The binder covers a stretch of methylmalonyl-CoA epimerase, from a Planctomycetota bacterium, where helices and loops border a set of strands. Prolines, leucines, phenylalanines and histidines line this surface, with charged side chains around it. All structures and binding outcomes here are computed, and none is measured.

Target sequence: MPTLLGVDHIAIAVEDLDQATDLWQQALGARLGPRETVESQGVELQMLYAGETRVELLRPLSPESPVGRFLTKRGPGLHHLALAVPECGDALEQARDAGLRTLSEEPVPGAHGTRVVFLHPGDTGGVLTELVEGGEGPWSSPQQETKA

Starting binder, a 93-residue minibinder and the initial lead: DDDDDDDLDDEDLDEDQRYIARLLRNQKKEFIRKYKKASGRDGDDDALFERLSARFYRFKAFIMAYFADDDDLFEFFMDVVRRLLRELKRELR

A model of the two together, with the target as the first chain:
Amino acid sequence: MPTLLGVDHIAIAVEDLDQATDLWQQALGARLGPRETVESQGVELQMLYAGETRVELLRPLSPESPVGRFLTKRGPGLHHLALAVPECGDALEQARDAGLRTLSEEPVPGAHGTRVVFLHPGDTGGVLTELVEGGEGPWSSPQQETKA
Amino acid sequence: DDDDDDDLDDEDLDEDQRYIARLLRNQKKEFIRKYKKASGRDGDDDALFERLSARFYRFKAFIMAYFADDDDLFEFFMDVVRRLLRELKRELR
């Protein structure tokens, strides 16, 4: 079975980025992180920190982007969950040995030199789940020792 | 470059299938455009391919988030992905 280091991030689809950001800060006490537009994914993203855990709020740039379609079909809510692993190749094999379908036969490049595997959401309770090697969290040293 | 419309008959597809086909086709075109623009200039085409592949793969995974419990749509999605990956590799060589 895979070794889990922790939650790399939680991603939440929202309709109004400012309103959702304010809710997380004012009502929940999350710390504000960077905001950026990721045109290749069709989203505006607000990073927040719930303690050491990163929370990504995703607003679609249009109703036709993947997150926009998600909002139309399923409403606002949890979009995906990322779980940190020490070695993505081992985690992929162990997940497949446990009967989970993966969306690729091998780990695939992720952001900033990470490696990732997405699991079929039908096998993980309907939540798109990714396994991430080289992400940032309490398990990582400052950007140096990623295996990606 | 490759007109995916011939491979993905819009007239016979339902709304979700048409959406998936259109979005993946646009992502393939964008991948090819960015790769060809930057290839050879960066001095490391493998690193360029990896960066672009991360965006393509994440985009595909995000599409999966909204149809997670629809096996027929999942099979359609995977068929399109496999076809577009073959076309992508052909276009970049």
């Amino acid at each position: 079975m895979p070794t889990l280091l922790g939650v790399d991030h939680i991603a939440i689809a929202v309709e109004d980025l400012d309103q959702a950001t304010d809710l997380w800060q004012q009502a929940l006490g999350a710390r504000l992180g960077p905001r950026e537009t990721v045109e290749s994914q069709g989203v505006e993203l607000q990073m927040l920190y719930a303690g050491e855990t990163r929370v990504e709020l995703l607003r679609p740039l249009s109703p036709e982007s993947p997150v926009g379609r998600f909002l139309t079909k399923r409403g606002p809510g949890l979009h995906h969950l990322a779980l940190a692993v020490p070695e993505c190749g081992d985690a992929l094999e162990q997940a497949r040995d446990a009967g989970l379908r993966t969306l690729s036969e091998e780990p695939v490049p992720g952001a900033h030199g990470t490696r990732v595997v997405f699991l079929h959401p039908g096998d993980t309770g309907g939540v798109l789940t990714e396994l991430v090697e080289g992400g940032e969290g309490p398990w990582s040293s400052p950007q140096q020792e990623t295996k990606a | 470059d490759d007109d995916d419309d011939d491979d993905l008959d819009d007239e016979d597809l339902d709304e979700d299938q048409r959406y998936i086909a259109r979005l993946l086709r646009n992502q393939k075109k964008e991948f090819i455009r960015k790769y060809k623009k930057a290839s050879g200039r960066d001095g490391d085409d493998d690193a360029l391919f990896e960066r672009l592949s991360a965006r393509f793969y994440r985009f595909k995974a995000f599409i999966m988030a909204y149809f997670a419990d629809d096996d027929d749509l999942f099979e359609f999605f995977m068929d399109v992905v496999r076809r577009l990956l073959r076309e992508l590799k052909r276009e970049l060589r």

## Position 57

Is phenylalanine in place of the binder's Tyr57 a predicted upgrade over the current lead? No, it's a sideways move, so tyrosine stays. The ring still lies against the target's Leu103, Ser104 and Val108 but loses Phe118. The hydroxyl seems to add little on this largely nonpolar patch.

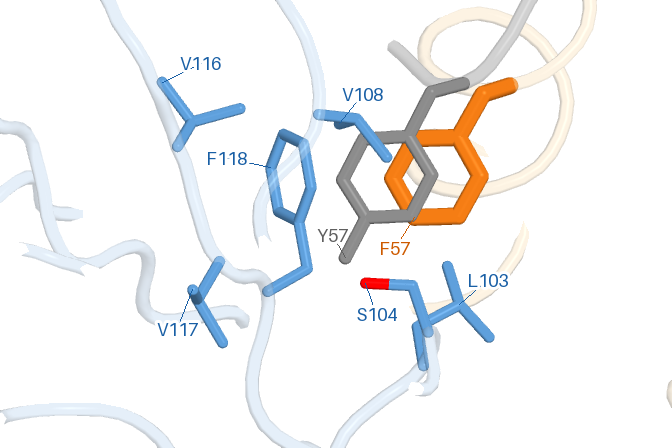
Phenylalanine in place of Tyr57 near the target's Leu103, Val108 and Phe118, with the old side chain gray, the new one orange and target residues blue. Throughout, dashed lines are the polar contacts of just the one model drawn; only those that persist from model to model count as bonds in the text.

## Positions 16 and 59

Is the candidate with tyrosine in place of Asp16 and glutamate in place of Phe59 a poorer binder than the current lead? Yes, it is predicted to be poorer and is set aside. In the lead, Asp16 forms salt bridges with the target's Arg69 and Lys73, and Phe59 rests against its Pro66. The candidate cannot be placed reliably on the target, and this pairing leaves open which change is responsible.

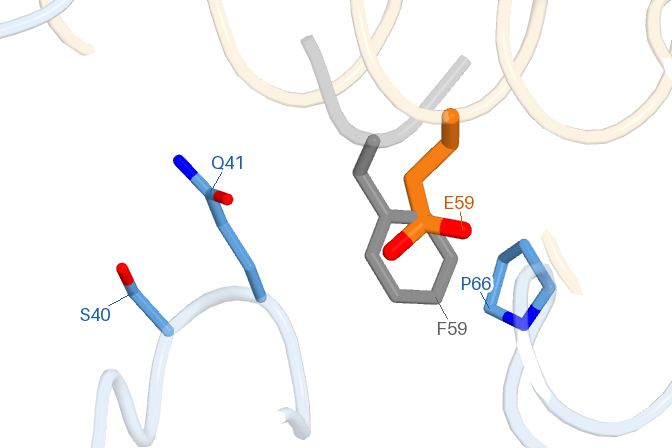
Glutamate in place of Phe59, with the target's Ser40, Gln41 and Pro66.

## Positions 62 and 65

With leucine in place of both Phe62 and Ala65, is the binder expected to keep, gain or lose binding? It is likely to lose a great deal, and the lead stands. Phe62 ordinarily touches the target's Pro66, Val67, His79 and His80, while Ala65 nestles against its Phe70, His79 and Leu128. No dependable arrangement emerges for the candidate. A branched, nonpolar side chain may crowd position 65, but neither change is tested alone.

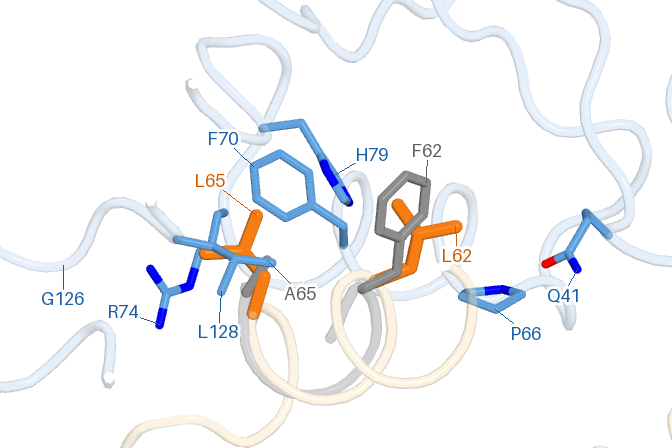
Leucine in place of Phe62 and Ala65, near the target's Pro66, Phe70, His79 and Leu128.

## Position 50

Could you tell me whether aspartate in place of Glu50 improves predicted affinity? No, it holds steady, and glutamate stays. Either acid only grazes the target's Pro109, so shortening the side chain while keeping its charge probably disturbs little.

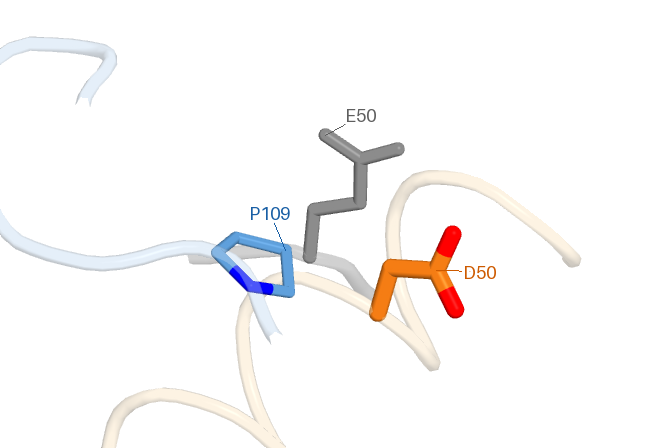
Aspartate in place of Glu50, beside the target's Pro109.

## Position 16

Does isoleucine in place of Asp16 enhance modelled binding? No, it reduces it sharply and is discarded. Isoleucine cannot replace aspartate's salt bridges to the target's Arg69 and Lys73, and the complex becomes uncertain. This lone change suggests that the basic patch needs an acidic partner, which also fits the earlier loss with tyrosine here.

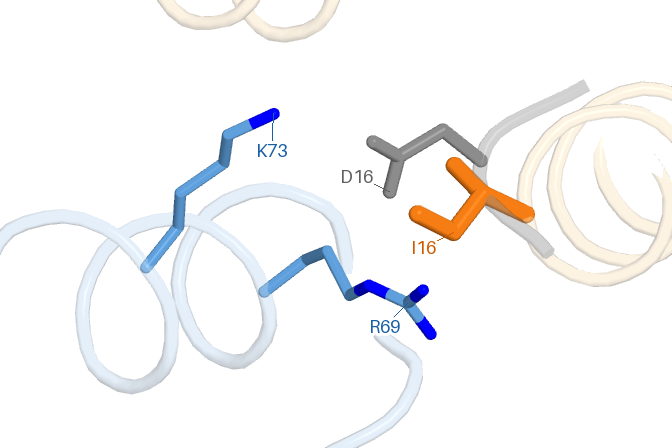
Isoleucine in place of Asp16, laid onto the earlier design's pose, with the target's Arg69 and Lys73.

## Position 61

Is leucine in place of Ala61 an upgrade for predicted binding? No, it comes out about level, so alanine stays. Alanine touches the target's Phe118, and leucine also reaches His80 and Leu128. The binder's Phe62 and Met64 gain contacts too, but its Asp16, Arg22 and Leu23 lose their respective links to the target's Lys73, Glu64 and Pro66. The gains and losses may cancel.

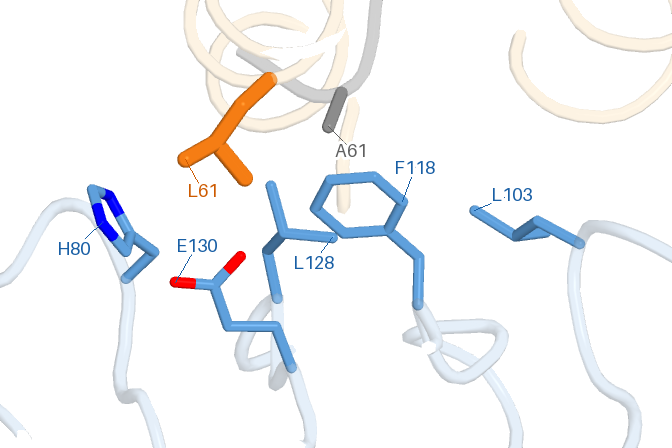
Leucine in place of Ala61, among the target's His80, Phe118 and Leu128.

## Position 59

Is the candidate with valine in place of Phe59 a poorer binder than the current lead? No, it is modelled as equivalent, and the lead is unchanged. The shorter valine gives up phenylalanine's contact with the target's Pro66. Meanwhile, the binder's Lys60 gains a hydrogen bond to the backbone of the target's Leu103, and its Arg58 loses a salt bridge to the target's Glu130. The ring appears dispensable.

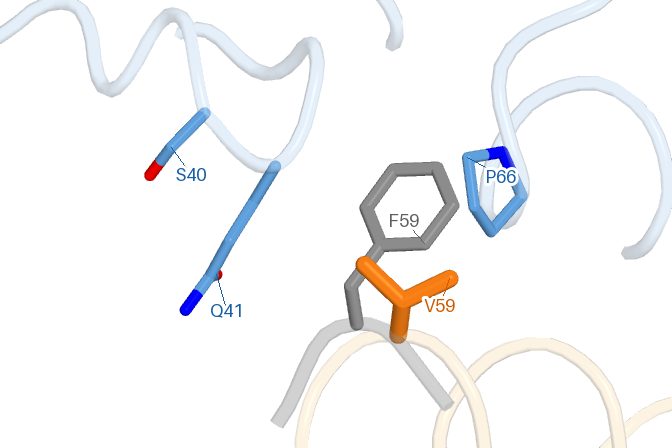
Valine in place of Phe59, with the target's Ser40, Gln41 and Pro66.

## Position 59 again

Is glutamine in place of Phe59 expected to keep, gain or lose binding? It is likely to keep it, and phenylalanine stays. Glutamine preserves the contact with the target's Pro66, while the binder's Lys60 and Arg58 trade contacts as they do with valine. The position seems to accept uncharged side chains of quite different size and polarity.

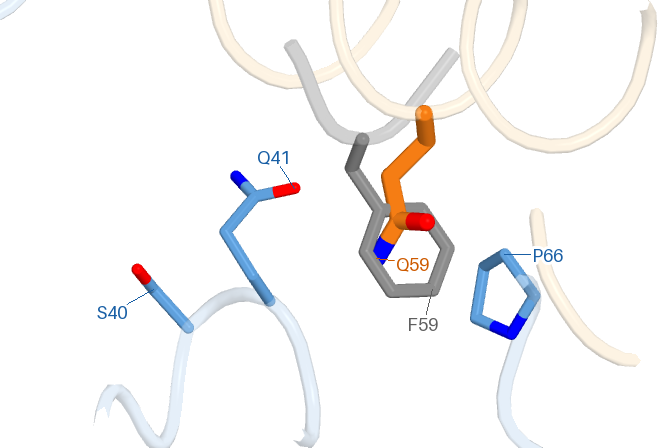
Glutamine in place of Phe59, with the target's Ser40, Gln41 and Pro66.

## Positions 19 and 62

Do tryptophan in place of Tyr19 and aspartate in place of Phe62 improve predicted affinity? Yes, greatly, and both are carried forward in a new lead.

Like tyrosine, tryptophan hydrogen-bonds to the backbone of the target's Glu64 and lies against Arg69. It gives up the bond to Ser65 and the close fit against Glu64, but brings its broad ring to Pro66. Aspartate keeps the target's Pro66 and His79 while letting go of Val67 and His80. Elsewhere, the binder's Ser53, Arg58 and Phe77 reach the target's Pro109, His80 and Leu103, respectively, while its Asp16 loses Lys73 and its Tyr66 loses Phe70.

An indole suits a proline surface, and a small acid may suit the polar surroundings of the histidines, but the credit cannot be divided between them.

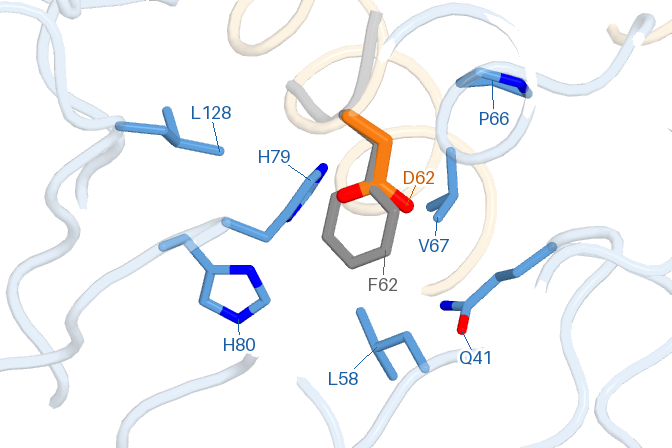
Aspartate in place of Phe62, near the target's Gln41, Pro66, His79 and His80.

## Position 23

Does valine in place of Leu23 enhance predicted binding? Yes, it does, and this candidate becomes the current lead. Both leucine and valine merely brush the target's Glu64 at this stage, and the binder's Arg58 loses touch with the target's Phe118. These contacts do not explain the gain.

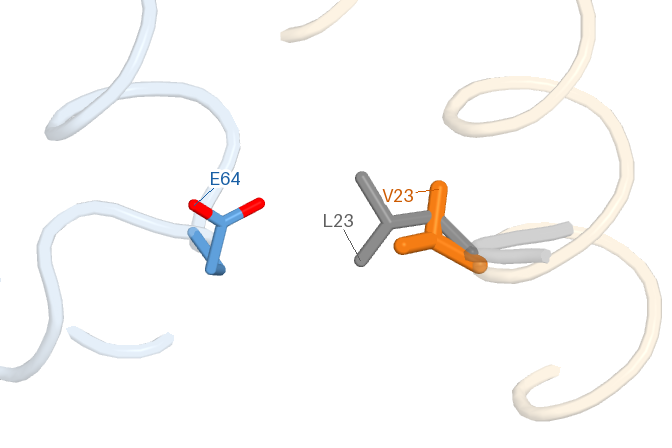
Valine in place of Leu23, beside the target's Glu64.

## Positions 33 and 93

Are alanine in place of Arg33 and glutamine in place of Arg93 a predicted upgrade? No, they amount to a sideways move and are not kept. Neither position has lasting contact with the target before or after, which probably explains why removing their positive charges matters so little.

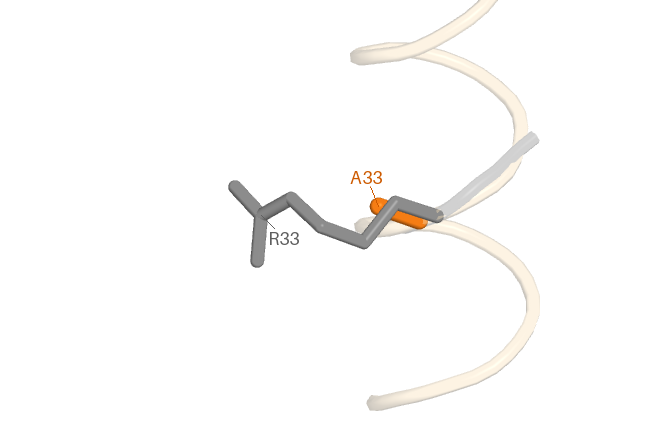
Alanine in place of Arg33, with no target residue close enough to draw.

## Position 21

Is the candidate with valine in place of Ala21 a poorer binder than the current lead? No, it is computed to be equivalent, and alanine stays. Neither side chain engages the target. The binder's Gln27 gains a hydrogen bond to the backbone of the target's Ser40, its Ala61 reaches Leu128 and its Ser53 leaves Pro109, apparently with little net effect.

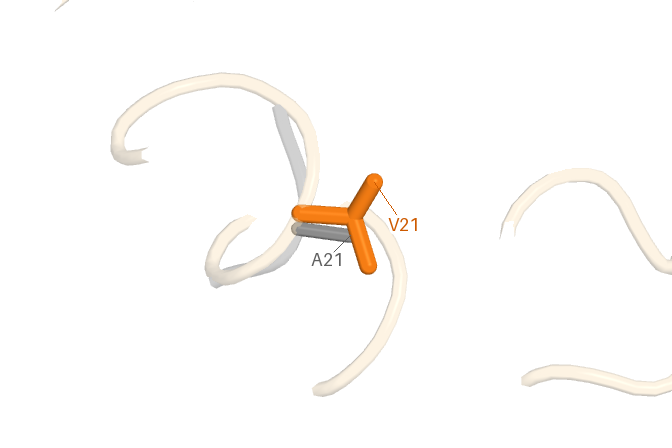
Valine in place of Ala21, with no target residue close enough to draw.

## Positions 54 and 68

With tyrosine in place of Ala54 and valine in place of Ala68, is binding expected to hold, rise or fall? It is likely to fall, so both alanines stay. Tyrosine adds the target's Ala111 to existing contacts with Pro109 and Gly110. Valine presses against the target's Arg74, Pro121 and Gly126, which alanine only skims. However, the binder's Tyr57 loses the target's Leu103, and its Met64 loses Leu128. The added bulk may hinder a close fit, though neither change can be singled out.

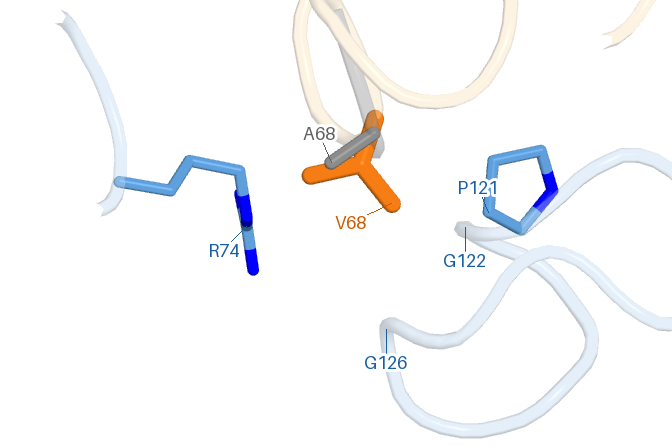
Valine in place of Ala68, near the target's Arg74, Pro121 and Gly126.

## Positions 50 and 74

Could you tell me whether glutamine in place of Glu50 and aspartate in place of Phe74 improve predicted affinity? No, it drops steeply, and the lead stands. In the lead, Glu50 rests against the target's Pro109 and Phe74 against its His120, and both contacts vanish. The binder's Ser53, Ala54 and Arg55 also lose contacts, while its Tyr57, Arg58 and Lys60 gain some. Trading an aromatic ring for a charge could unsettle the fit, but the glutamine may contribute too.

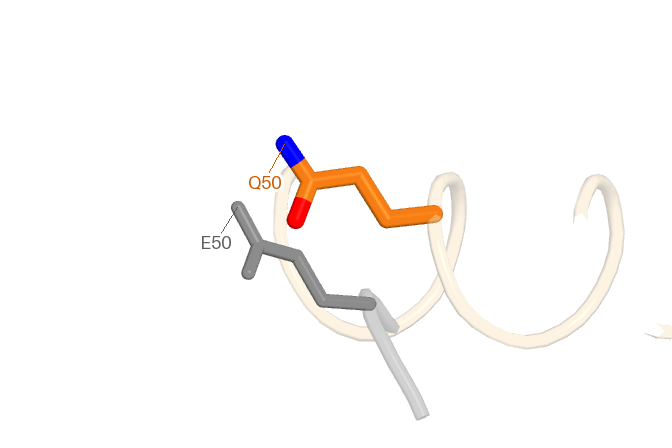
Glutamine in place of Glu50, with the old binder laid onto the new pose and no target residue close enough to draw.

## Position 65

Does asparagine in place of Ala65 enhance modelled binding? No, it is essentially unaltered, and alanine stays. Asparagine keeps alanine's contacts with the target's Phe70 and Leu128 and hydrogen-bonds to the backbone and side chain of His79. The cost of burying an amide may offset those bonds, as may the binder's Tyr57 and Met64 losing the target's Leu103 and Leu128.

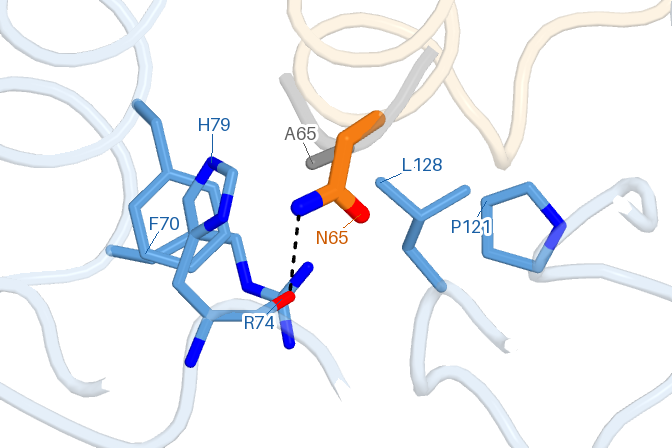
Asparagine in place of Ala65, near the target's Phe70, His79 and Leu128.

## Position 50 again

Is aspartate in place of Glu50 a predicted upgrade over the current lead? No, it is another sideways move and is not kept. Both acids now rest against the target's Pro109, so side-chain length again seems unimportant.

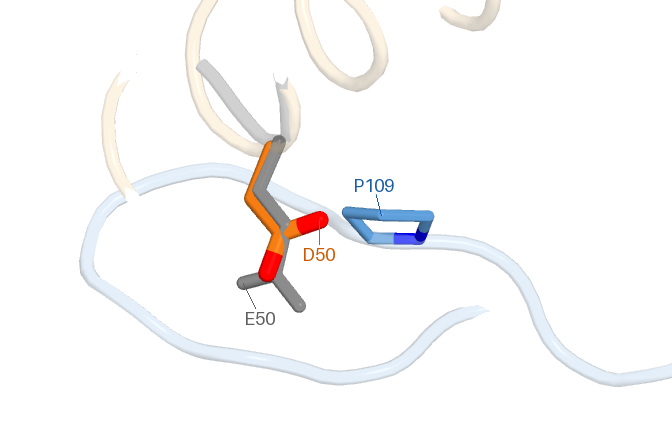
Aspartate in place of Glu50, beside the target's Pro109.

## What this target wants

The best design overall carries tryptophan in place of Tyr19, valine in place of Leu23 and aspartate in place of Phe62. It is predicted to bind far better than the starting design, with a confidently modelled interface.

Final sequence: DDDDDDDLDDEDLDEDQRWIARVLRNQKKEFIRKYKKASGRDGDDDALFERLSARFYRFKADIMAYFADDDDLFEFFMDVVRRLLRELKRELR

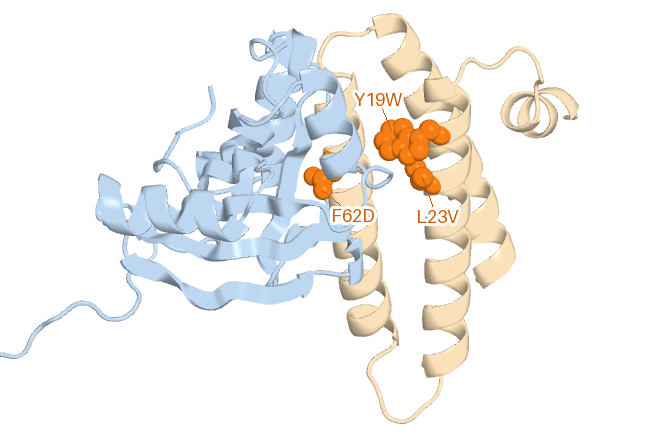
The whole final complex, with the target pale blue, the binder pale orange and side chains that differ from the start as orange spheres.

The predictions favor an acid at binder position 16, which joins Glu15 in pairing with the target's Arg69. They favor Trp19 together with Asp62, both against the target's Pro66, with the aspartate also hydrogen-bonding to Gln41 in the final model. Valine is preferred to leucine at binder position 23, for reasons that remain unclear.

Nonpolar contacts carry much of the remaining modelled interface. The binder's Tyr57, Met64, Phe77 and Met78 gather around the target's Leu103, its Phe74 meets His120, and its Ala65 fits against Phe70, His79 and Leu128. The binder's Arg22, Arg58 and Asp71 add salt bridges to the target's Glu64, Glu130 and Arg101, respectively.

There is latitude in the binder for either aromatic tested at 57, uncharged side chains at 59, leucine at 61, asparagine at 65 and either acid at 50. The clearest thing to avoid is a hydrophobic replacement for Asp16. The predictions also disfavor, as pairs, leucines at 62 and 65, added bulk at 54 and 68, and glutamine at 50 with aspartate at 74. Extra contacts alone do not ensure better predicted binding to this surface.